# Design review of a minibinder against a DUF2787 protein

The target was a DUF2787 domain-containing protein from Oceanospirillaceae.

Target sequence: MTIKTKTTAFPVGEKLVKALVSALSEAGDYPHRSVTINFRDPDYSAERGGYRPVEIRISDIGEITYITEFTYFGQGAYAELAKATDFDFGERIYSNEYRSYPITDRGVEEFYRLWESNFCAYIEMGVFKVQISAEEFA

Starting binder sequence: MKKKKEEKEKEKKKKLAELVKRVQELLALIVFEFRNDGEVSEDLLKDFVKMMEKYVKTNGSEEKMEELFKIIQIALESKDSPKRLKKLKKFFK

Modelled complex:
């Protein structure tokens, strides 16, 4: 599967694309299907913290349709996992924990580059276990 | 058999590295919101303060914390000050 750096807004980095391609080739072949790649730190919890989960969806033609980071909201037994940072290339909306903006707004690409750099560093550190699904979003 | 002291130092280093990246991202969001909206969300500022407190407790310096609080205060008080926005940007480097 070939994954494009081009999106509906700004290009994603080559290092990220290489990491996604590597994850997909280890998992097998997904012809003609959208796939979702989940990066999860097995030690992440509401109590301990840790590396936030990330979900990336890729269309059947290799286009990244969203990149979403999650965090726990709430307290104790009622803490729930919810979106913290969302680059939605399908709806063209950037959301953080506080506000939403058109994904083309000034500064969104600059923030994305910082976020992507940190995320790629976490991947290189080996903190995530990777899971791939074609059916959770079909 | 595990080396308890060596494991504590590795865990502290990992925690500190994560905290640095979280602080960088929160500072970037503060700059972003100020530039785009002319104000910064109160919840964002509260989250930044909490993260800075964790950083200082883990292995930070009180001087660094005071410097960062001054930068947040500048962002709150001066909507369109290029000099003050420049100070915020230095924390990305």
């Amino acid at each position: 599967m070939t994954i494009k750096t081009k999106t509906t807004a700004f290009p994603v980095g080559e290092k990220l694309v290489k990491a996604l391609v590597s994850a997909l080739s280890e998992a097998g072949d997904y012809p003609h299907r959208s796939v979702t790649i989940n990066f999860r730190d097995p030690d992440y919890s509401a109590e301990r913290g840790g590396y936030r989960p990330v979900e990336i969806r890729i269309s059947d033609i290799g286009e990244i349709t969203y990149i979403t980071e999650f965090t726990y909201f709430g307290q104790g037994a009622y803490a729930e996992l919810a979106k913290a940072t969302d680059f939605d290339f399908g709806e063209r909306i950037y959301s953080n924990e506080y506000r939403s903006y058109p994904i083309t707004d000034r500064g969104v690409e600059e923030f994305y580059r910082l976020w992507e750099s940190n995320f790629c560093a976490y991947i290189e550190m080996g903190v995530f276990k990777v899971q791939i699904s074609a059916e959770e979003f079909a | 058999m595990k080396k308890k002291k060596e494991e504590k130092e590795k865990e502290k280093k990992k925690k500190l590295a994560e905290l640095v990246k979280r602080v960088q991202e929160l500072l970037a969001l503060i700059v972003f919101e100020f530039r785009n909206d002319g104000e910064v969300s109160e919840d964002l500022l509260k989250d930044f303060v909490k993260m800075m407190e964790k950083y200082v407790k883990t292995n930070g310096s009180e001087e660094k914390m005071e410097e960062l609080f001054k930068i947040i205060q500048i962002a709150l008080e001066s909507k369109d000050s290029p000099k003050r926005l420049k100070k915020l940007k230095k924390f990305f480097k």

Every structure and binding effect described here came from computation, and none was measured.

Round 1. The starting binder received Glu18→Arg + Lys21→Asn + Asp43→Val + Ser81→Ala. In helix 1, Glu18 had rested against target Gly50 and Tyr51, and Lys21 against target Asn118 and Tyr122. Asp43 in helix 2 had touched target Tyr98, while Ser81 in helix 4 had no lasting contact. The set was predicted to improve binding and became the incumbent. Arg18 added a hydrogen bond to the target's Gly50 backbone, Asn21 made one to target Tyr122, and Val43 stayed on target Tyr98. Binder Arg22 gained a salt bridge to target Glu97, although binder Arg35 lost one to target Glu110. The new hydrogen bonds may have anchored helix 1, but no mutation could be credited alone.

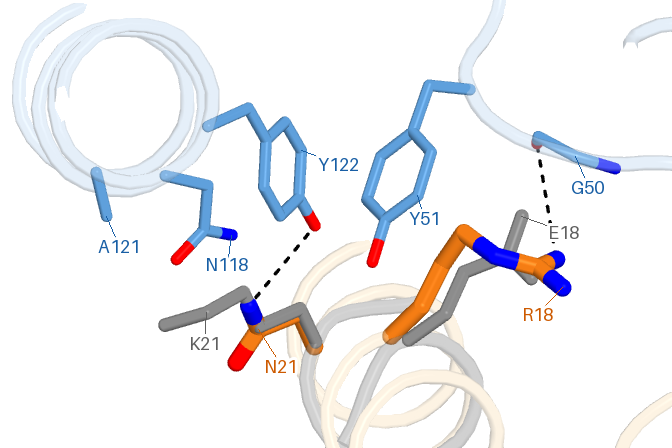
Glu18→Arg + Lys21→Asn, with old side chains in gray, new ones in orange, and target residues including Gly50, Tyr51, Asn118 and Tyr122 in blue. Here and below, any dashes link polar atoms that lie close in one sampled model; the description keeps to bonds found in a majority of the models.

Round 2. Asn21→Asp + Glu25→Asp + Leu29→Met + Glu33→Lys all fell in helix 1. Asn21 and Glu25 had hydrogen-bonded to target Tyr122 and Asn118 respectively, Glu25 and Leu29 had covered target Phe111, and Glu33 had grazed the region around target Arg99. The modelled interaction became much weaker. The binder shifted, placing Asp21 near target Glu69 and Asp25 near target Glu97, while Met29 and Lys33 made only glancing contact. Asp25 paired with target Arg52, but repulsion between acids and lost aromatic packing probably outweighed that.

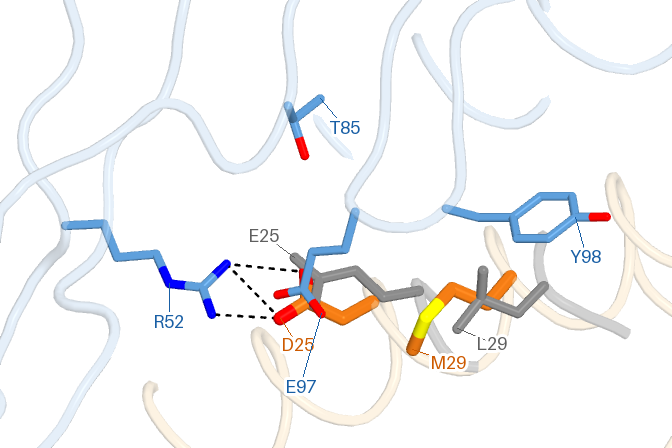
Glu25→Asp + Leu29→Met, superimposed near target Arg52, Glu97 and Tyr98.

Round 3. The mutations were Arg18→Lys + Arg22→Lys + Glu25→Gln + Glu33→Lys. Arg18 had bonded to target Gly50, Arg22 to target Glu97 and Glu25 to target Asn118, with Glu33 at the fringe. The combination was predicted to be severely damaging. No reliable placement emerged, so new contacts could not be read. Even the conservative swaps altered reach, hydrogen bonding or charge, any of which might have mattered.

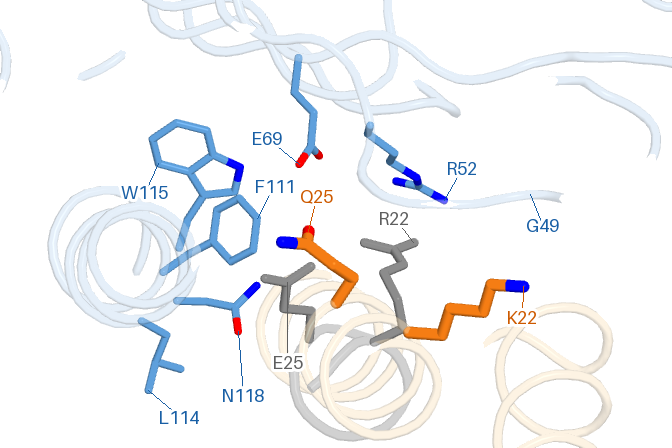
Glu25→Gln + Arg22→Lys beside target Arg52, Glu69, Phe111 and Asn118.

Round 4. Leu29→Val + Phe32→Leu + Glu39→Ile + Leu44→Arg spanned the first two helices and their connecting loop. Leu29 had touched target Phe111, and Phe32 had nestled among target Tyr94, Tyr101, Gly107 and Val108. Glu39 had paired with target Arg99, and Leu44 had leaned on target Tyr98. These changes were predicted to impair binding greatly. In a shifted arrangement, Val29 still reached target Phe111, but Leu32 lost target Val108, and neither Ile39 nor Arg44 held a contact. Shrinking two hydrophobic side chains and putting a charge in place of another plausibly loosened the fit.

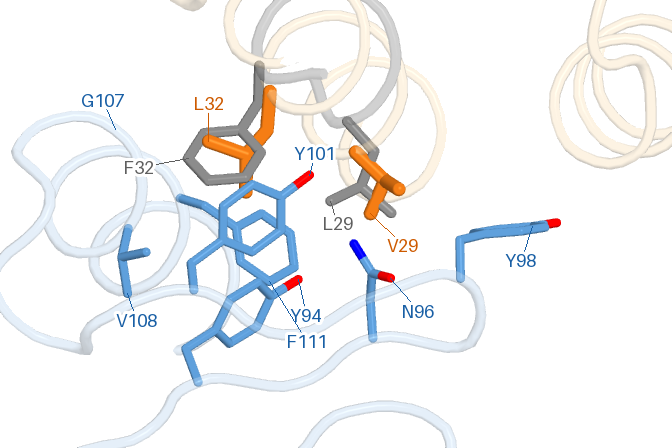
Phe32→Leu + Leu29→Val among target Tyr94, Tyr101, Val108 and Phe111.

Round 5. Next came Ala28→Leu + Phe32→Ile + Val43→Lys. Ala28 in helix 1 had touched target Phe111, Phe32 had occupied the patch around target Tyr101, and Val43 had lain on target Tyr98. The variant was predicted to be advantageous and replaced the incumbent. Leu28 reached both target Phe111 and Leu114, Ile32 kept target Tyr101 and Gly107, and Lys43 retained its packing while pairing with target Glu97. Binder Leu29 gained contact with target Tyr98, and binder Glu33 and Arg35 formed salt bridges to target Arg99 and Glu110 respectively. Binder Arg22 traded target Glu97 for Glu69. Fuller hydrophobic coverage and better charge pairing may both have contributed.

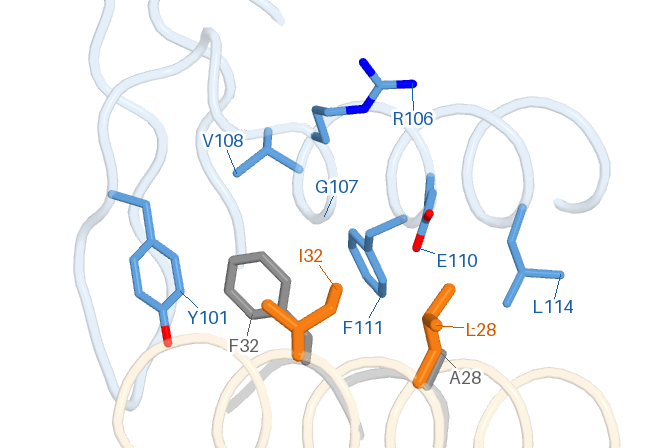
Phe32→Ile + Ala28→Leu with target Tyr101, Gly107, Phe111 and Leu114.

Round 6. This round combined Arg18→Ala + Glu25→Arg + Leu29→Pro + Leu44→Glu. Arg18 and Glu25 had hydrogen-bonded to target Gly50 and Asn118 respectively. Both leucines had touched target Tyr98, with Leu29 also on target Phe111. The result was predicted to be very harmful, and the binder could not be placed with confidence. Proline tends to disrupt helices, making it a likely culprit, though the charge reversal and the other lost side chains could also have counted.

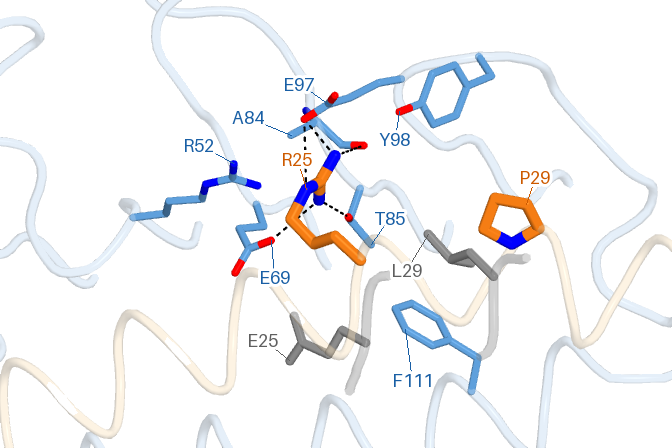
Glu25→Arg + Leu29→Pro near target Arg52, Glu69, Tyr98 and Phe111.

Round 7. In Ile30→Met + Asp37→Glu + Ile72→Val, the isoleucines of helices 1 and 3 had made no persistent target contact. Asp37, near the end of helix 1, had formed a salt bridge to target Arg99 and a hydrogen bond to target Tyr101. The mutations were predicted to be tolerated, without a gain, so the incumbent stayed. Glu37 lay against target Arg99 with neither bond, while Met30 and Val72 remained off the interface. Those bonds therefore seemed to contribute little.

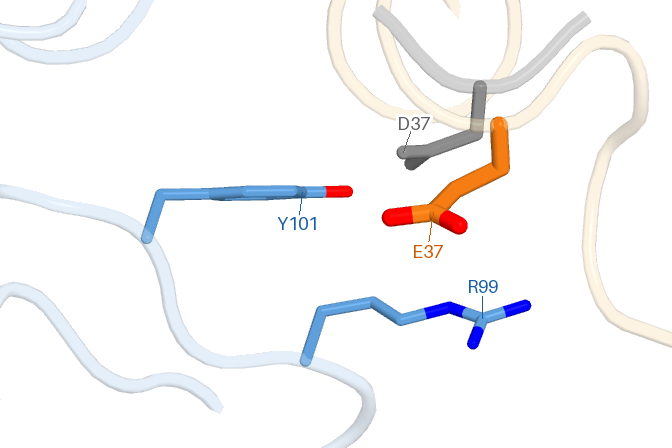
Asp37→Glu beside target Arg99 and Tyr101.

Round 8. The incumbent received Asn21→Tyr + Leu29→Met + Val40→Glu. Asn21 had sat against target Asn118 and bonded to target Tyr122, Leu29 had spanned target Tyr98 and Phe111, and loop residue Val40 had brushed target Arg99. The modelled interaction weakened sharply, leaving no trustworthy complex. Tyrosine may have been too bulky for its site. Met29 had also appeared in round 2, which cast suspicion on it without isolating its effect.

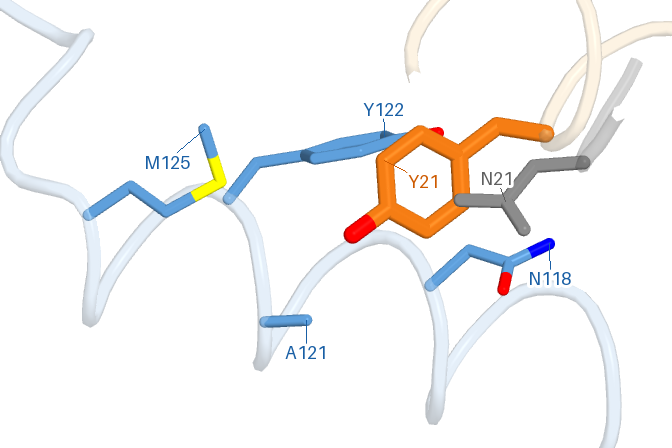
Asn21→Tyr, superimposed near target Asn118, Ala121, Tyr122 and Met125.

Round 9. Asp37→Glu + Asn59→Lys + Lys87→Ala changed the binder's link to target Arg99 and Tyr101, along with positions in helices 2 and 4 that had no regular target partner. Predicted binding was essentially unchanged, and the variant was not adopted. Glu37 kept the salt bridge to target Arg99 this time but again lacked the hydrogen bond. Lys59 and Ala87 stayed clear of the target, which probably explained why they were accommodated.

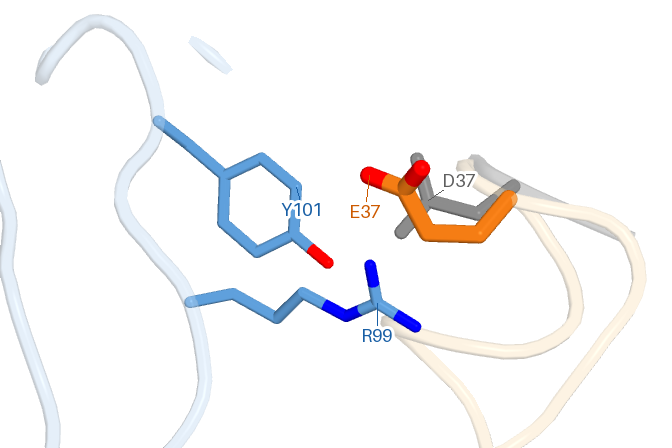
Asp37→Glu with target Arg99 and Tyr101.

Round 10. Lys10→Glu + Asp37→Glu + Leu76→Ile followed. Lys10 in helix 1 and Leu76 in helix 3 had lain outside the interface, whereas Asp37 had engaged target Arg99 and Tyr101. The set was predicted to be harmless but no improvement, leaving the incumbent in place. Of the new residues, only Glu37 held a contact, pairing with target Arg99. Either acid apparently suited this position.

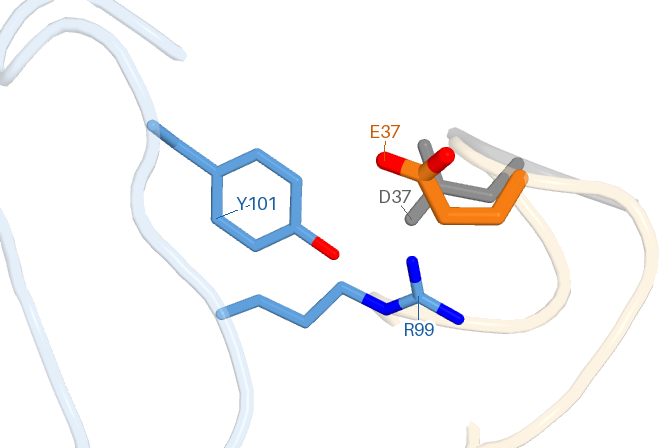
Asp37→Glu next to target Arg99 and Tyr101.

Round 11. The mutations were Arg18→Glu + Ile32→Leu + Lys43→Asp. Arg18 had bonded to the target's Gly50 backbone, Ile32 had touched target Tyr101 and Gly107, and Lys43 had paired with target Glu97. Together they were predicted to impair binding. Glu18 only skimmed the target, Asp43 kept target Tyr98 but lost the salt bridge, and binder Leu29 left that tyrosine. Since Leu32 retained its contacts and added target Val108, the acids seemed the likelier cause: a carboxylate can neither donate a hydrogen bond nor form a salt bridge with glutamate.

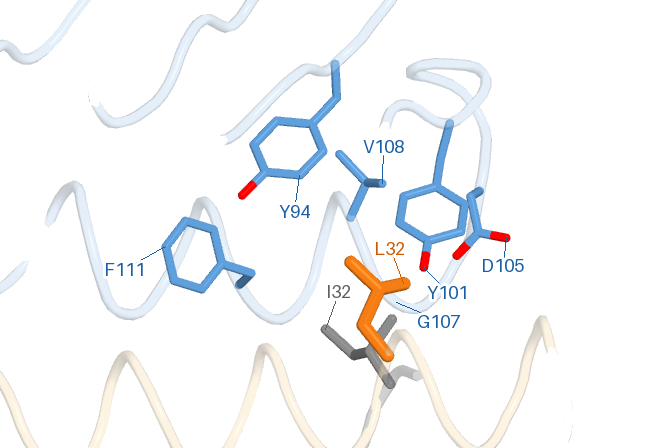
Ile32→Leu among target Tyr101, Gly107 and Val108.

Round 12. Arg22→Thr + Leu44→Met + Asp47→Glu involved helices 1 and 2. Arg22 had paired with target Glu69 while lying near target Arg52. Leu44 and Asp47 had rested on target Tyr98, with Asp47 also hydrogen-bonding to it, close to target Glu97. The variant was predicted to be highly damaging. Met44 kept its contact, but Thr22 and Glu47 disengaged, and binder Leu29 and Ile32 lost target Tyr98 and Tyr101 respectively. The lost bonds and packing apparently outweighed any relief from neighboring like charges.

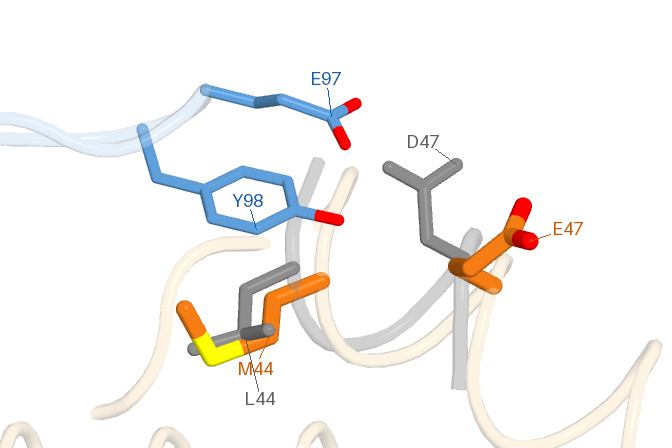
Asp47→Glu + Leu44→Met beside target Glu97 and Tyr98.

Round 13. Lys14→Arg + Arg18→Ser + Ile32→Gly + Asn36→Phe ran along helix 1. Lys14 had touched target Met125, and Arg18 target Gly50 and Tyr51. Ile32 and Asn36 had met target Tyr101, with Asn36 also bonding to target Asp105. The modelled interaction grew far weaker, and the binder docked differently. Arg14 paired with target Asp41 and Asp43, Ser18 bonded to target Gly50, the Gly32 backbone bonded to target Arg99, and Phe36 lay on target Arg99 and Tyr101. Despite these contacts, glycine may have been costly, as it removed a hydrophobic side chain and generally destabilizes helices.

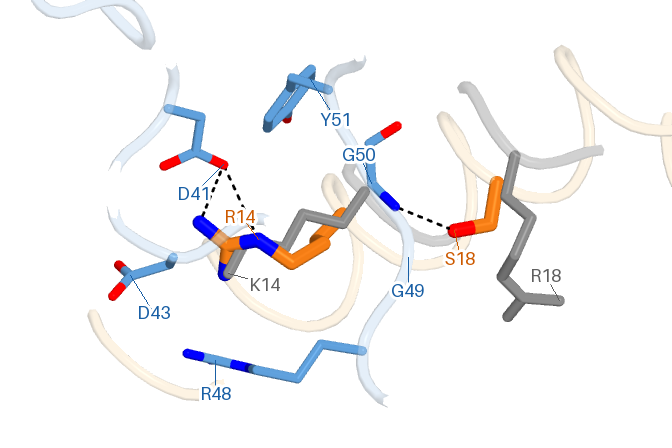
Lys14→Arg + Arg18→Ser, superimposed near target Asp41, Asp43, Arg48 and Gly50.

Round 14. This round tested Gln24→Asn + Leu29→Asp + Arg35→Lys + Ser41→Ala. Leu29 had contacted target Tyr98 and Phe111, and Arg35 had paired with target Glu110. Gln24 had merely grazed target Leu114, as loop residue Ser41 had target Tyr98 and Arg99. The set was predicted to be strongly harmful and yielded no dependable bound structure. Placing a charged aspartate against aromatic rings was the most plausible cause.

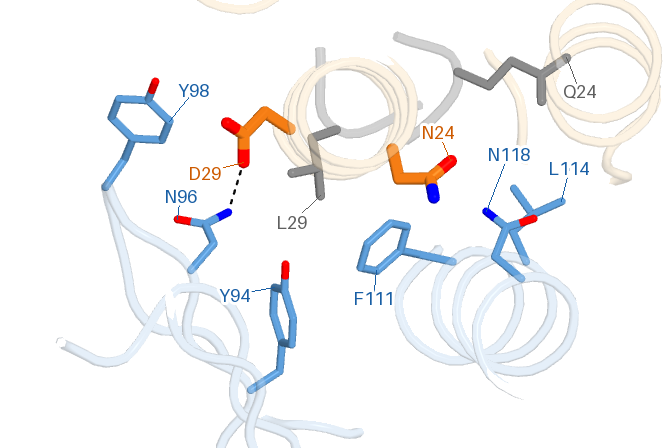
Leu29→Asp + Gln24→Asn with target Tyr98, Phe111 and Leu114.

Round 15. Helix 1 received Leu26→Val + Glu33→Asp + Asn36→Ile. Leu26 had brushed target Tyr98, Glu33 had paired with target Arg99, and Asn36 had touched target Tyr101 while bonding to target Asp105. The modelled interaction became weaker. Asp33 kept the salt bridge and bonded to target Tyr101 in place of binder Asp37. Ile36 preserved the packing but could not hydrogen-bond, and neither Val26 nor binder Leu29 held target Tyr98. Losing the bond at position 36 and some cover on that ring may have explained the decline.

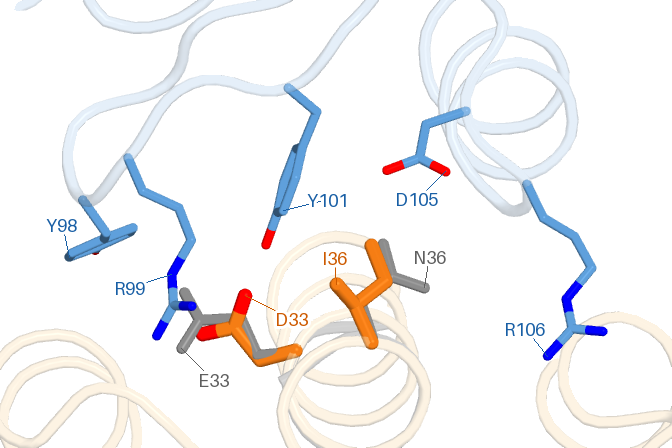
Glu33→Asp + Asn36→Ile near target Arg99, Tyr101 and Asp105.

Round 16. In Arg18→Val + Arg22→Lys + Glu33→Trp, Arg18 had bonded to target Gly50, while Arg22 and Glu33 had formed salt bridges to target Glu69 and Arg99 respectively. The mutations were predicted to impair binding severely. Placement was too uncertain for contacts to explain the result, although valine and tryptophan could not have reproduced the bonds they replaced.

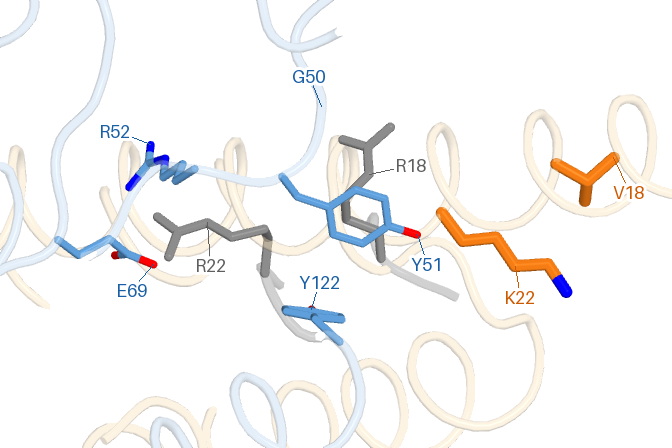
Arg18→Val + Arg22→Lys, superimposed near target Gly50, Tyr51, Arg52 and Glu69.

The best design overall was the incumbent from round 5, which differed from the start by Glu18→Arg + Lys21→Asn + Ala28→Leu + Phe32→Ile + Asp43→Lys + Ser81→Ala. It was predicted to bind better than the starting binder, with a confidently modelled interface.

Final binder sequence: MKKKKEEKEKEKKKKLARLVNRVQELLLLIVIEFRNDGEVSEKLLKDFVKMMEKYVKTNGSEEKMEELFKIIQIALESKDAPKRLKKLKKFFK

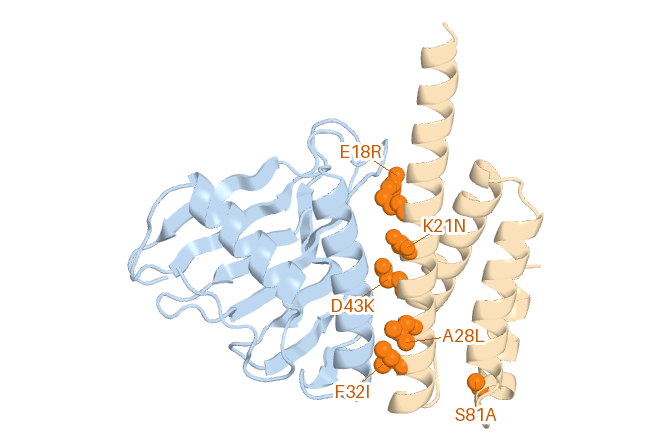
The final complex, with the target in pale blue, the binder in pale orange and side chains that differ from the start as orange spheres.

The predictions favored a hydrophobic center on binder helix 1: Leu28 on target Phe111 and Leu114, Leu29 on target Tyr98 and Phe111, and Ile32 on target Tyr101 and Gly107. From helix 2, binder Leu44 and Asp47 added packing and a hydrogen bond at target Tyr98.

Around that center, they favored polar side chains with matched partners. Binder Arg18, Asn21, Glu25 and Asn36 hydrogen-bonded to target Gly50, Tyr122, Asn118 and Asp105 respectively. Basic binder residues at 22, 35 and 43 met target Glu69, Glu110 and Glu97, while binder acids at 33 and 37 met target Arg99, with either Asp or Glu tolerated at 37.

They disfavored variants with proline or glycine within helix 1, charges at binder positions 29 or 44, or acids at 18 and 43. Every variant that replaced binder Arg22, Glu25, Leu29 or Leu44, even conservatively, was predicted to bind far more weakly. Because mutations always came in groups, these preferences remained inferences about individual positions.